A minibinder against the SPOR domain of Wielerella bovis: the interface, one variant at a time

The target is a SPOR domain-containing protein from Wielerella bovis, and its sequence reads: MMKKYLFAWILGMGFSIANAQDVVIQVGAFADLSLAKQQAEKVRAMNVPVRIYALRMKNDTRLYRVRTAPIMREKAIPIANRLRQNKVEVILVPR
The binder is a 90-residue minibinder, and its starting sequence reads: MIEIIDPKIEVDENDELIATAKYKEDEDGEPSSVIVEPSEKATKKVEKILKKQVILVEPNENSNIAMYVKLKDGKIIFHAAKFEEEEIKE

Here is the predicted structure of the unmutated complex.
């Protein structure tokens, strides 16, 4: 085996480890905008700022995701846990 | 057409719903859909969630194809389509 690929592999991992990871907390996805707004209001009442982001599909369907801004993973984890304790299903999306 | 390959809706070891599929895009990239039978464990949970929500398979950073699951007329339908993102002004 060539020794050169081992050095490149180690350096690549070093770069990934050195970068801080921001995440987005997604608190729901809906086909109905009124349900997305309802979920956003619920989560905002828990002092978690969120916005609604639409996906517009080629077939003219819209999906509405309710998400935080990017935040540090370390800060997102306790927020996500608090939301889950209050029966809000959440997904952490890497950015 | 965006062909949906091996669509599955299952429950993982943490009792969380997992929707997975592969896709193959031809030159046209037209949207497609397929009816999916969830696993036995997943059926009631998926139907409950899909009454109000969709299940989105998060597209990776280099893809403009979204895959998502909706309930329509009592049927659980897996979709694939090209998408654009936009923010809803509030």
């Amino acid at each position: 085996m060539m020794k050169k690929y081992l050095f490149a592999w180690i350096l690549g991992m070093g770069f990934s480890i050195a970068n801080a990871q921001d995440v987005v907390i997604q608190v729901g996805a809906f086909a109905d905008l009124s349900l997305a707004k309802q979920q956003a209001e619920k989560v905002r009442a828990m002092n978690v700022p969120v916005r609604i982001y639409a996906l517009r599909m080629k077939n003219d369907t819209r999906l509405y995701r309710v998400r935080t801004a990017p935040i540090m993973r370390e800060k997102a984890i306790p927020i996500a846990n608090r939301l889950r304790q209050n029966k809000v299903e959440v997904i952490l999306v890497p950015r | 057409m965006i062909e949906i390959i091996d669509p599955k809706i299952e429950v993982d070891e943490n009792d969380e719903l997992i929707a997975t599929a592969k896709y193959k895009e031809d030159e046209d990239g037209e949207p497609s859909s397929v009816i999916v039978e969830p696993s036995e464990k997943a059926t009631k949970k998926v139907e409950k969630i899909l009454k109000k929500q969709v299940i989105l398979v998060e597209p990776n950073e280099n893809s403009n194809i979204a895959m998502y699951v909706k309930l329509k007329d009592g049927k659980i339908i897996f979709h694939a389509a090209k998408f654009e993102e936009e923010e809803i002004k509030e």

SPOR domains are best known for binding peptidoglycan in the bacterial cell wall. Everything here, structures and binding outcomes alike, was computed by a model and not measured at the bench.

The site lay mostly on the target's strands. It mixed greasy residues (F30, L55, M57, L63, I91, V93) with many positive ones (R44, R51, R56, R65, R67 and nearby K58). In the starting model, the binder's loop around V54 to E58 sat near A29, F30, L55 and R65, while its last strand, from E84, ran beside the target's 52 to 56 stretch and paired with it backbone to backbone. Each variant below was compared with the incumbent, the best design up to that point.

1. The first variant carried V54T, in a binder loop. V54 shared a backbone hydrogen bond with the target's A29 and its side chain rested against A29, F30, A31 and L63. The mutation is predicted to weaken binding, so the starting design remained the incumbent. T54 kept the backbone bond, but of the greasy neighbors only L63 stayed in contact, and the whole pose shifted. Threonine is about valine's size but more polar, which probably suited this patch less well.

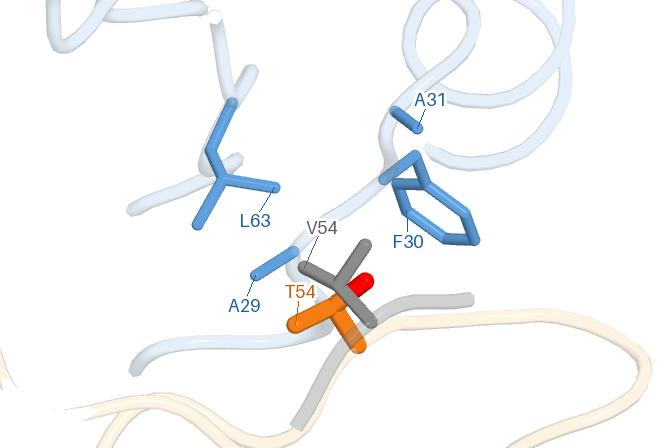
Close-up of V54T with the target's A29, F30, A31 and L63; the old side chain is gray, the new one orange and the target's residues blue. In every panel, a dashed line is a polar contact in that particular model; the text goes by what most predictions agree on, which may be fewer bonds.

2. Next came Y68A, on a binder strand. The ring of Y68 lay against the target's M57 and L63. Predicted affinity falls with this mutation, and the incumbent stood. The model could not place A68 with confidence, so there were no new contacts to read. A likely reason is size: alanine is too small to cover what the aromatic ring had covered.

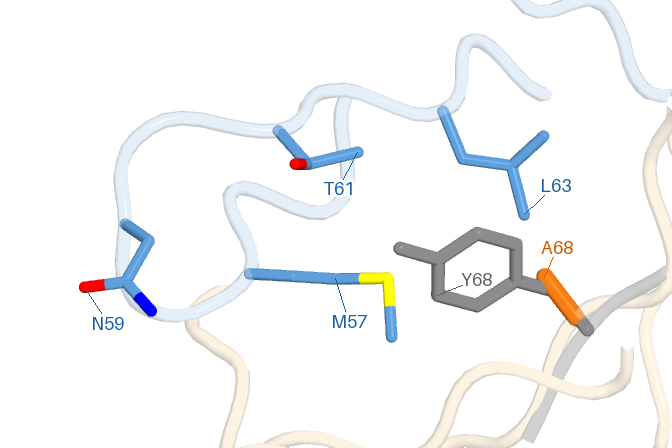
Close-up of Y68A with the target's M57, N59, T61 and L63.

3. This variant joined A81L + E87D, on two neighboring strands. A81 touched the target's M57; E87 formed a salt bridge with R51 and leaned on Y53. Together the mutations are expected to hurt, and the incumbent was kept. Neither new side chain had a trustworthy position. The added bulk of leucine or the shorter reach of aspartate could be responsible, and the pair does not say which.

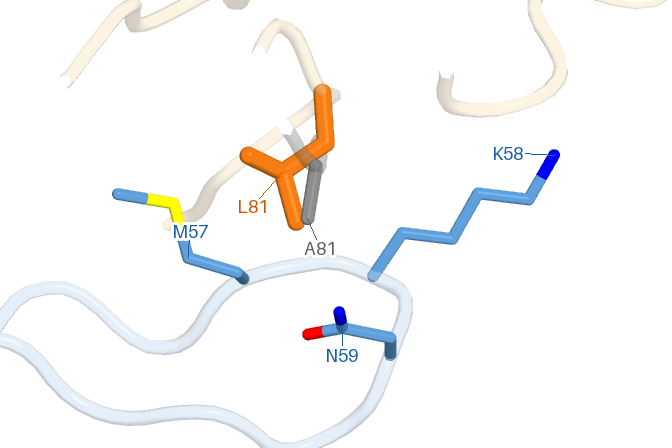
Close-up of A81L with the target's M57, K58 and N59.

4. E84Q fell on the binder's last strand. E84 held a backbone hydrogen bond with the target's R56 and also a salt bridge to it. The mutation is expected to make little difference to affinity, and the incumbent was not replaced. Q84 kept the backbone bond and, being neutral, lost the salt bridge. That charge pair therefore seems to have counted for little in the prediction.

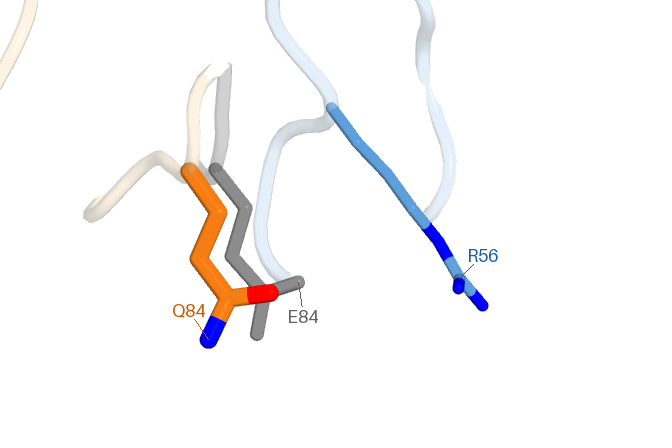
Close-up of E84Q with the target's R56.

5. K70Y changed a strand residue at the margin of the site, where K70 came only loosely near the target's A31 and T61. The mutation is expected to reduce affinity, and the incumbent held its place. Y70 could not be positioned reliably, and the old contacts were too slight to explain the loss.

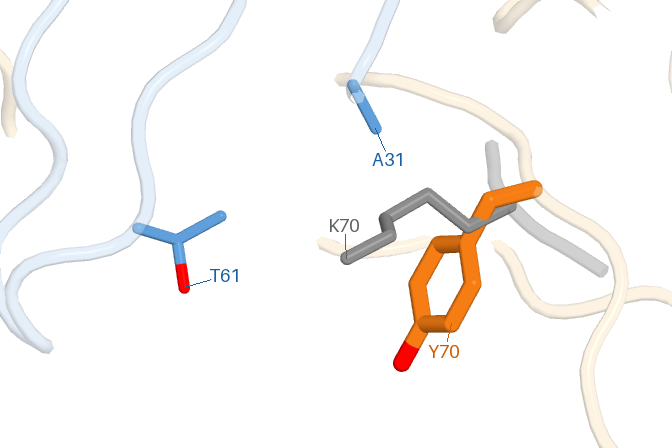
Close-up of K70Y with the target's A31 and T61.

6. E90R sat at the binder's C-terminal end. E90 made a salt bridge with the target's R44, and its side chain hydrogen-bonded to the backbone of I52. The reversal of charge is predicted to weaken binding; the incumbent did not change. No reliable pose came out for R90, but a positive side chain facing R44 would be expected to repel it.

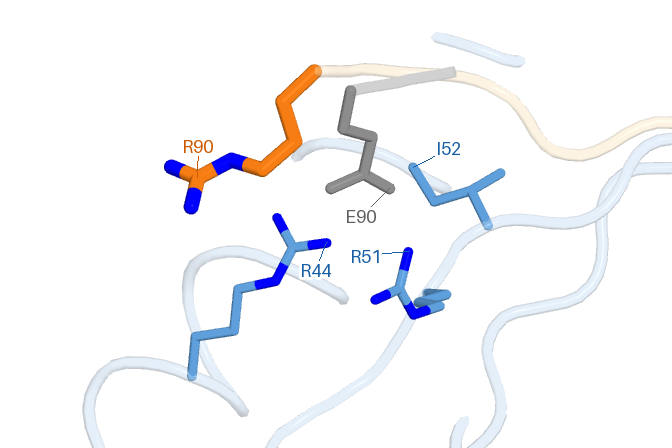
Close-up of E90R with the target's R44, R51 and I52.

7. Position 84 came up again, now as E84T. As before, E84 offered the target's R56 a backbone hydrogen bond and a salt bridge. This mutation is expected to enhance affinity, and the variant became the new incumbent. T84 kept the backbone bond and gave up the salt bridge. Nearby, E86 moved from A54 to lie against R56, while E58 and E85 lost their salt bridges with R65. These contacts do not explain the gain, and loss of charge alone is a poor answer, since neutral glutamine had changed little here.

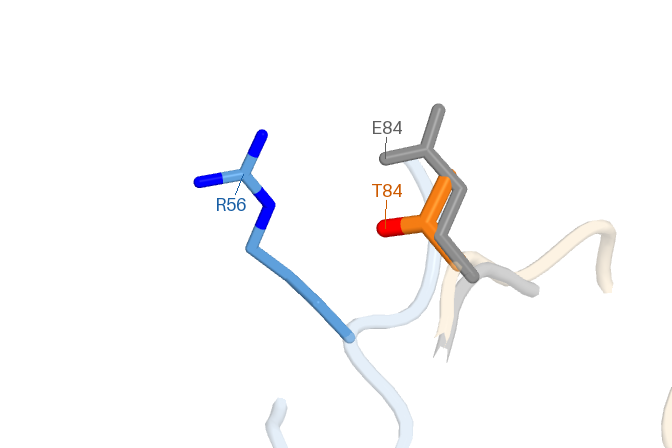
Close-up of E84T with the target's R56.

8. On that background came A81G + E86Q. A81 still touched the target's M57, and E86 had a backbone hydrogen bond with A54, contact with R56 and a salt bridge with R62. The pair is predicted to weaken binding severely, so the E84T design stayed the incumbent. Neither new residue was placed with confidence. Glutamine cannot keep a salt bridge with R62, which may have contributed, but the share due to glycine is unknown.

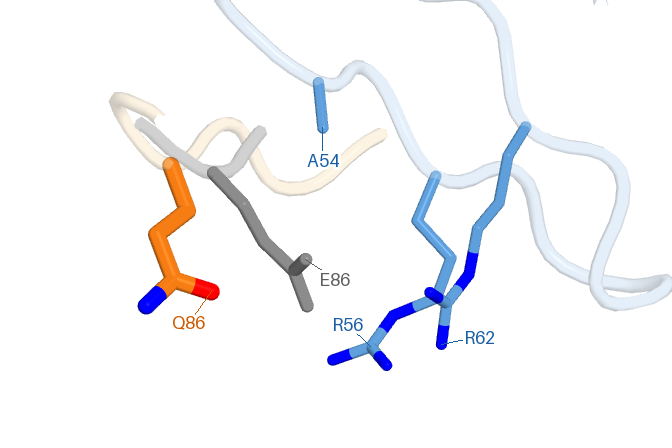
Close-up of E86Q with the target's A54, R56 and R62.

9. L56W + T84Y put two large aromatic residues into the interface. L56 rested on the target's L55 and R65; T84 kept its backbone bond with R56. Predicted affinity falls sharply, and the incumbent survived. The model was unsure of both rings, perhaps because such bulk was hard to fit, though the two effects cannot be separated.

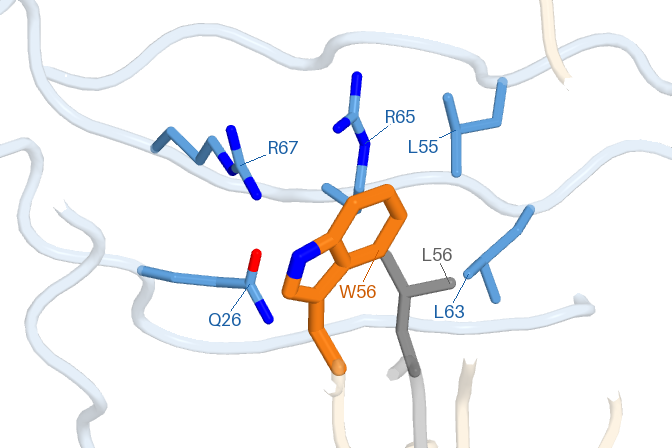
Close-up of L56W with the target's Q26, L55, L63, R65 and R67.

10. L56E changed the same loop position alone. L56 again lay against the target's L55 and R65. The mutation is predicted to strengthen binding, and this variant took over as the incumbent. E56 formed a salt bridge with R65 and a hydrogen bond to Q26. Around it, P59 reached I91, and E61 gained a salt bridge with R67 and contact with V93; in exchange, Q53 lost a hydrogen bond to A29, V54 lost F30 and E58 lost R67. The likeliest reason is charge: a negative side chain suits R65 better than a greasy one.

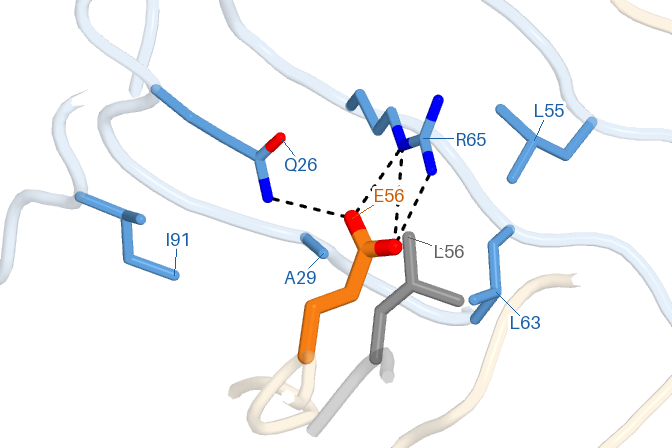
Close-up of L56E with the target's Q26, A29, L55, L63, R65 and I91.

11. E56V + T84Q followed. E56 had its salt bridge with the target's R65 and its hydrogen bond to Q26; T84 had its backbone bond with R56. The pair is expected to hurt badly, and the incumbent was retained. V56 only skirted A29, L55 and L63, while Q84 kept the backbone bond. The pose shifted: E58 regained salt bridges with R65 and R67, but P59 lost I91 and E61 lost R67 and V93. Valine cannot pair with R65, a probable part of the loss, though T84Q may have added to it.

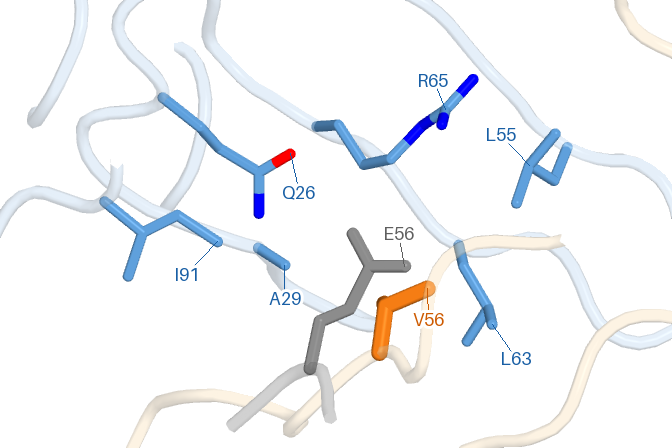
Close-up of E56V with the target's Q26, A29, L55, L63, R65 and I91.

12. A81P was a single mutation on a binder strand, where A81 touched the target's M57. A steep drop in affinity is predicted, and the incumbent went on unchanged. P81 still touched M57, so the contacts do not account for the result. Proline's rigid ring may have disturbed the strand itself.

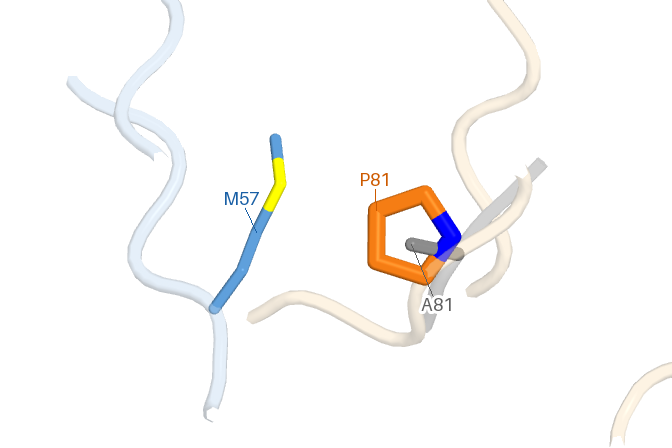
Close-up of A81P with the target's M57.

13. P59Q lay in the loop, where P59 rested on the target's I91. The mutation is expected to reduce affinity, leaving the incumbent as it was. Q59 found no lasting contact with the target. V54 regained F30, but E61 lost both R67 and V93, and I88 lost Y64. Polar glutamine was probably a poorer partner for greasy I91.

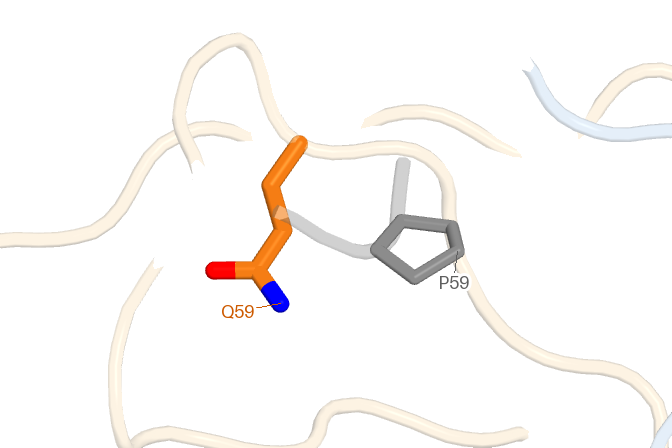
Close-up of P59Q, with the old binder laid onto the new pose; no target residue is close enough to be drawn.

14. E85Q + I88V changed two residues near the C-terminus. E85 touched the target's Y53 and L55 and had a salt bridge with R65; I88 shared a backbone hydrogen bond with I52 and lay on I52, A54 and Y64. Together they are expected to help, and the double variant became the incumbent. Q85 kept Y53 and L55 and hydrogen-bonded to R65 in place of the salt bridge, while V88 kept every contact of I88. So conservative a change does not reveal where the gain came from, or which mutation brought it.

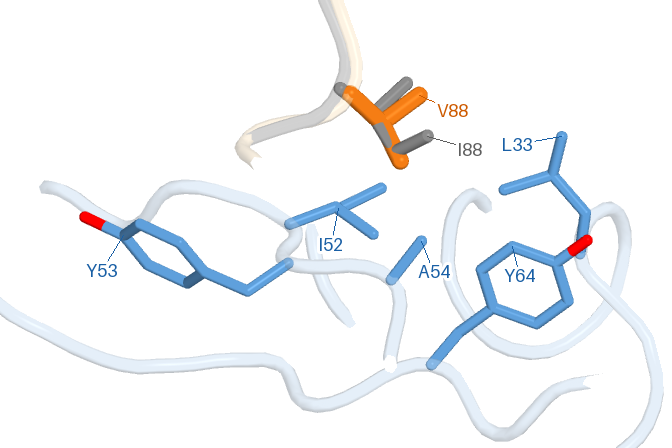
Close-up of I88V with the target's L33, I52, Y53, A54 and Y64.

15. E56L + E90I removed two negative charges. E56 paired with the target's R65, bonded to Q26 and touched A29; E90 paired with R44 and lay on I52. The predicted loss of affinity is large, and the incumbent stayed. L56 touched A29, L55 and R65, with its backbone now hydrogen-bonding to Q26, while I90 came only faintly near K37. The pose moved, bringing A66 and F83 onto M57 but costing P59 its contact with I91 and E61 its salt bridge with R67. Two lost charge pairs with arginines are a plausible cause, in unknown proportions.

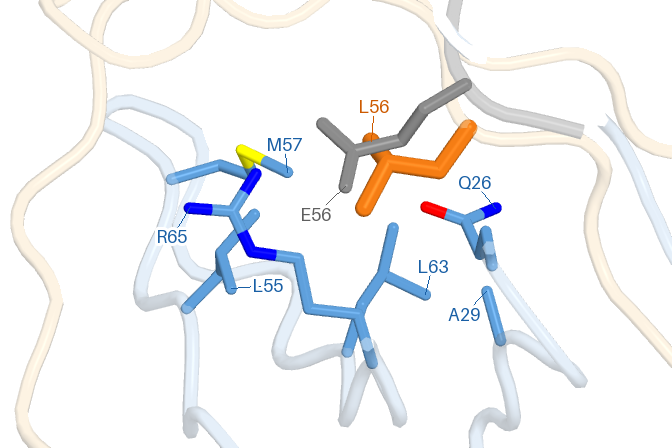
Close-up of E56L, with the old binder laid onto the new pose, and the target's Q26, A29, L55, M57, L63 and R65.

16. P59A + F83Y came next. P59 rested on the target's I91 and V93, and F83 on L55. This pair is predicted to weaken binding greatly, and the incumbent kept its place. A59 held V93 but lost I91, as its smaller size might suggest. Y83 kept L55 and even gained contact and a hydrogen bond with R65, so the contacts explain the size of the drop poorly.

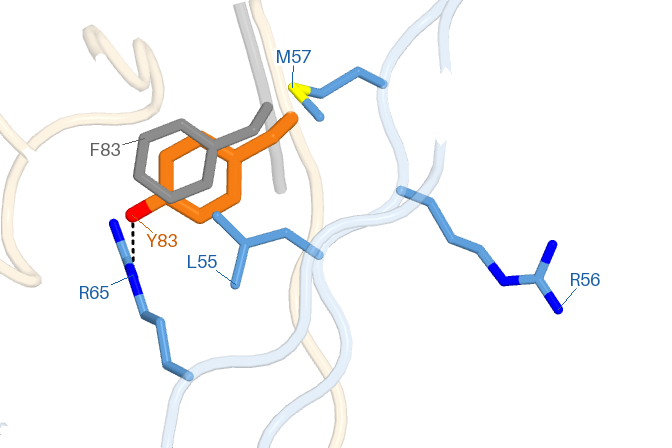
Close-up of F83Y with the target's L55, R56, M57 and R65.

17. E56Q + F83L touched both regions again. E56 held the target's R65 and Q26 and touched A29; F83 lay on L55. Predicted affinity falls far below that of the incumbent, which remained. Neither new side chain had a dependable pose. Glutamine has no charge to offer R65, a possible reason, but F83L may share the blame.

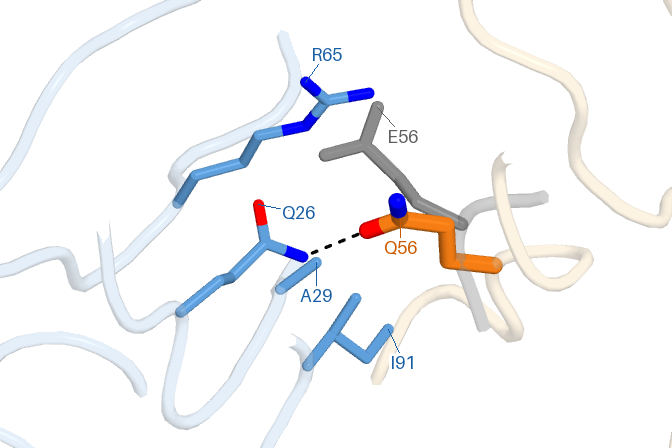
Close-up of E56Q with the target's Q26, A29, R65 and I91.

18. The last variant was T84W + E90Y. T84 had its backbone bond with the target's R56; E90 had its salt bridge with R44 and contact with I52. The two are expected to hurt severely, and the incumbent was left standing. Both aromatic residues lacked a confident position. Tyrosine cannot replace the salt bridge with R44, and tryptophan is far bulkier than threonine; either could matter.

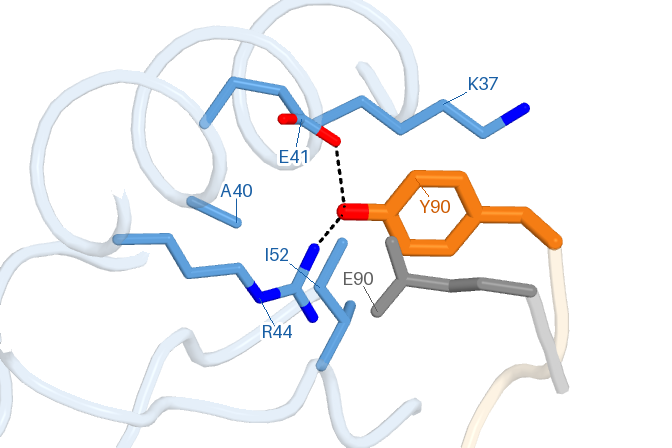
Close-up of E90Y with the target's K37, A40, E41, R44 and I52.

The best design overall was therefore the E85Q + I88V variant, which also carried E84T and L56E. Against the starting design, its predicted affinity rises by a large margin. Its sequence reads: MIEIIDPKIEVDENDELIATAKYKEDEDGEPSSVIVEPSEKATKKVEKILKKQVIEVEPNENSNIAMYVKLKDGKIIFHAAKFTQEEVKE

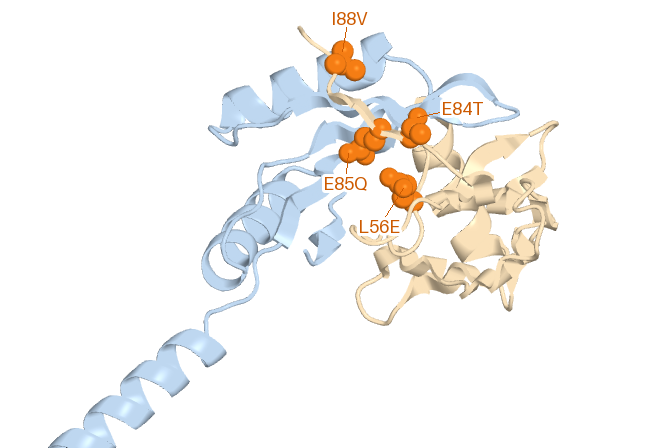
The whole final complex, with the target pale blue, the binder pale orange and the side chains that differ from the start as orange spheres.

What, then, does this target want from a binder? The predictions favor matching its arginines with acids at chosen points. Position 56 is the clearest: glutamate beside R65 and Q26 did better than leucine, and every later replacement there lost heavily, though always with a second mutation. Position 90 also favors an acid facing R44; arginine alone was unfavorable. Acids at 86 and 87 look worth keeping, on weaker evidence, because their replacements came in pairs. More charge is not always better, since 84 improved as threonine and 85 was accepted as glutamine.

The greasy patches favor snug, nonpolar side chains: valine at 54 near A29 and L63, proline at 59 against I91 and V93, and valine at 88 over I52, A54 and Y64. Position 68 favors tyrosine over alanine on M57 and L63, and phenylalanine at 83 is the safer choice over L55, though it was never tested alone. Position 81 favors alanine: proline was clearly unfavorable, while leucine and glycine failed only in company.

Along the last strand, the backbone pairing with R56, A54 and I52 is worth preserving. The things to avoid are a positive charge near R44, polar swaps at 54 and 59, proline at 81 and, more tentatively, large aromatics at 56 and 84.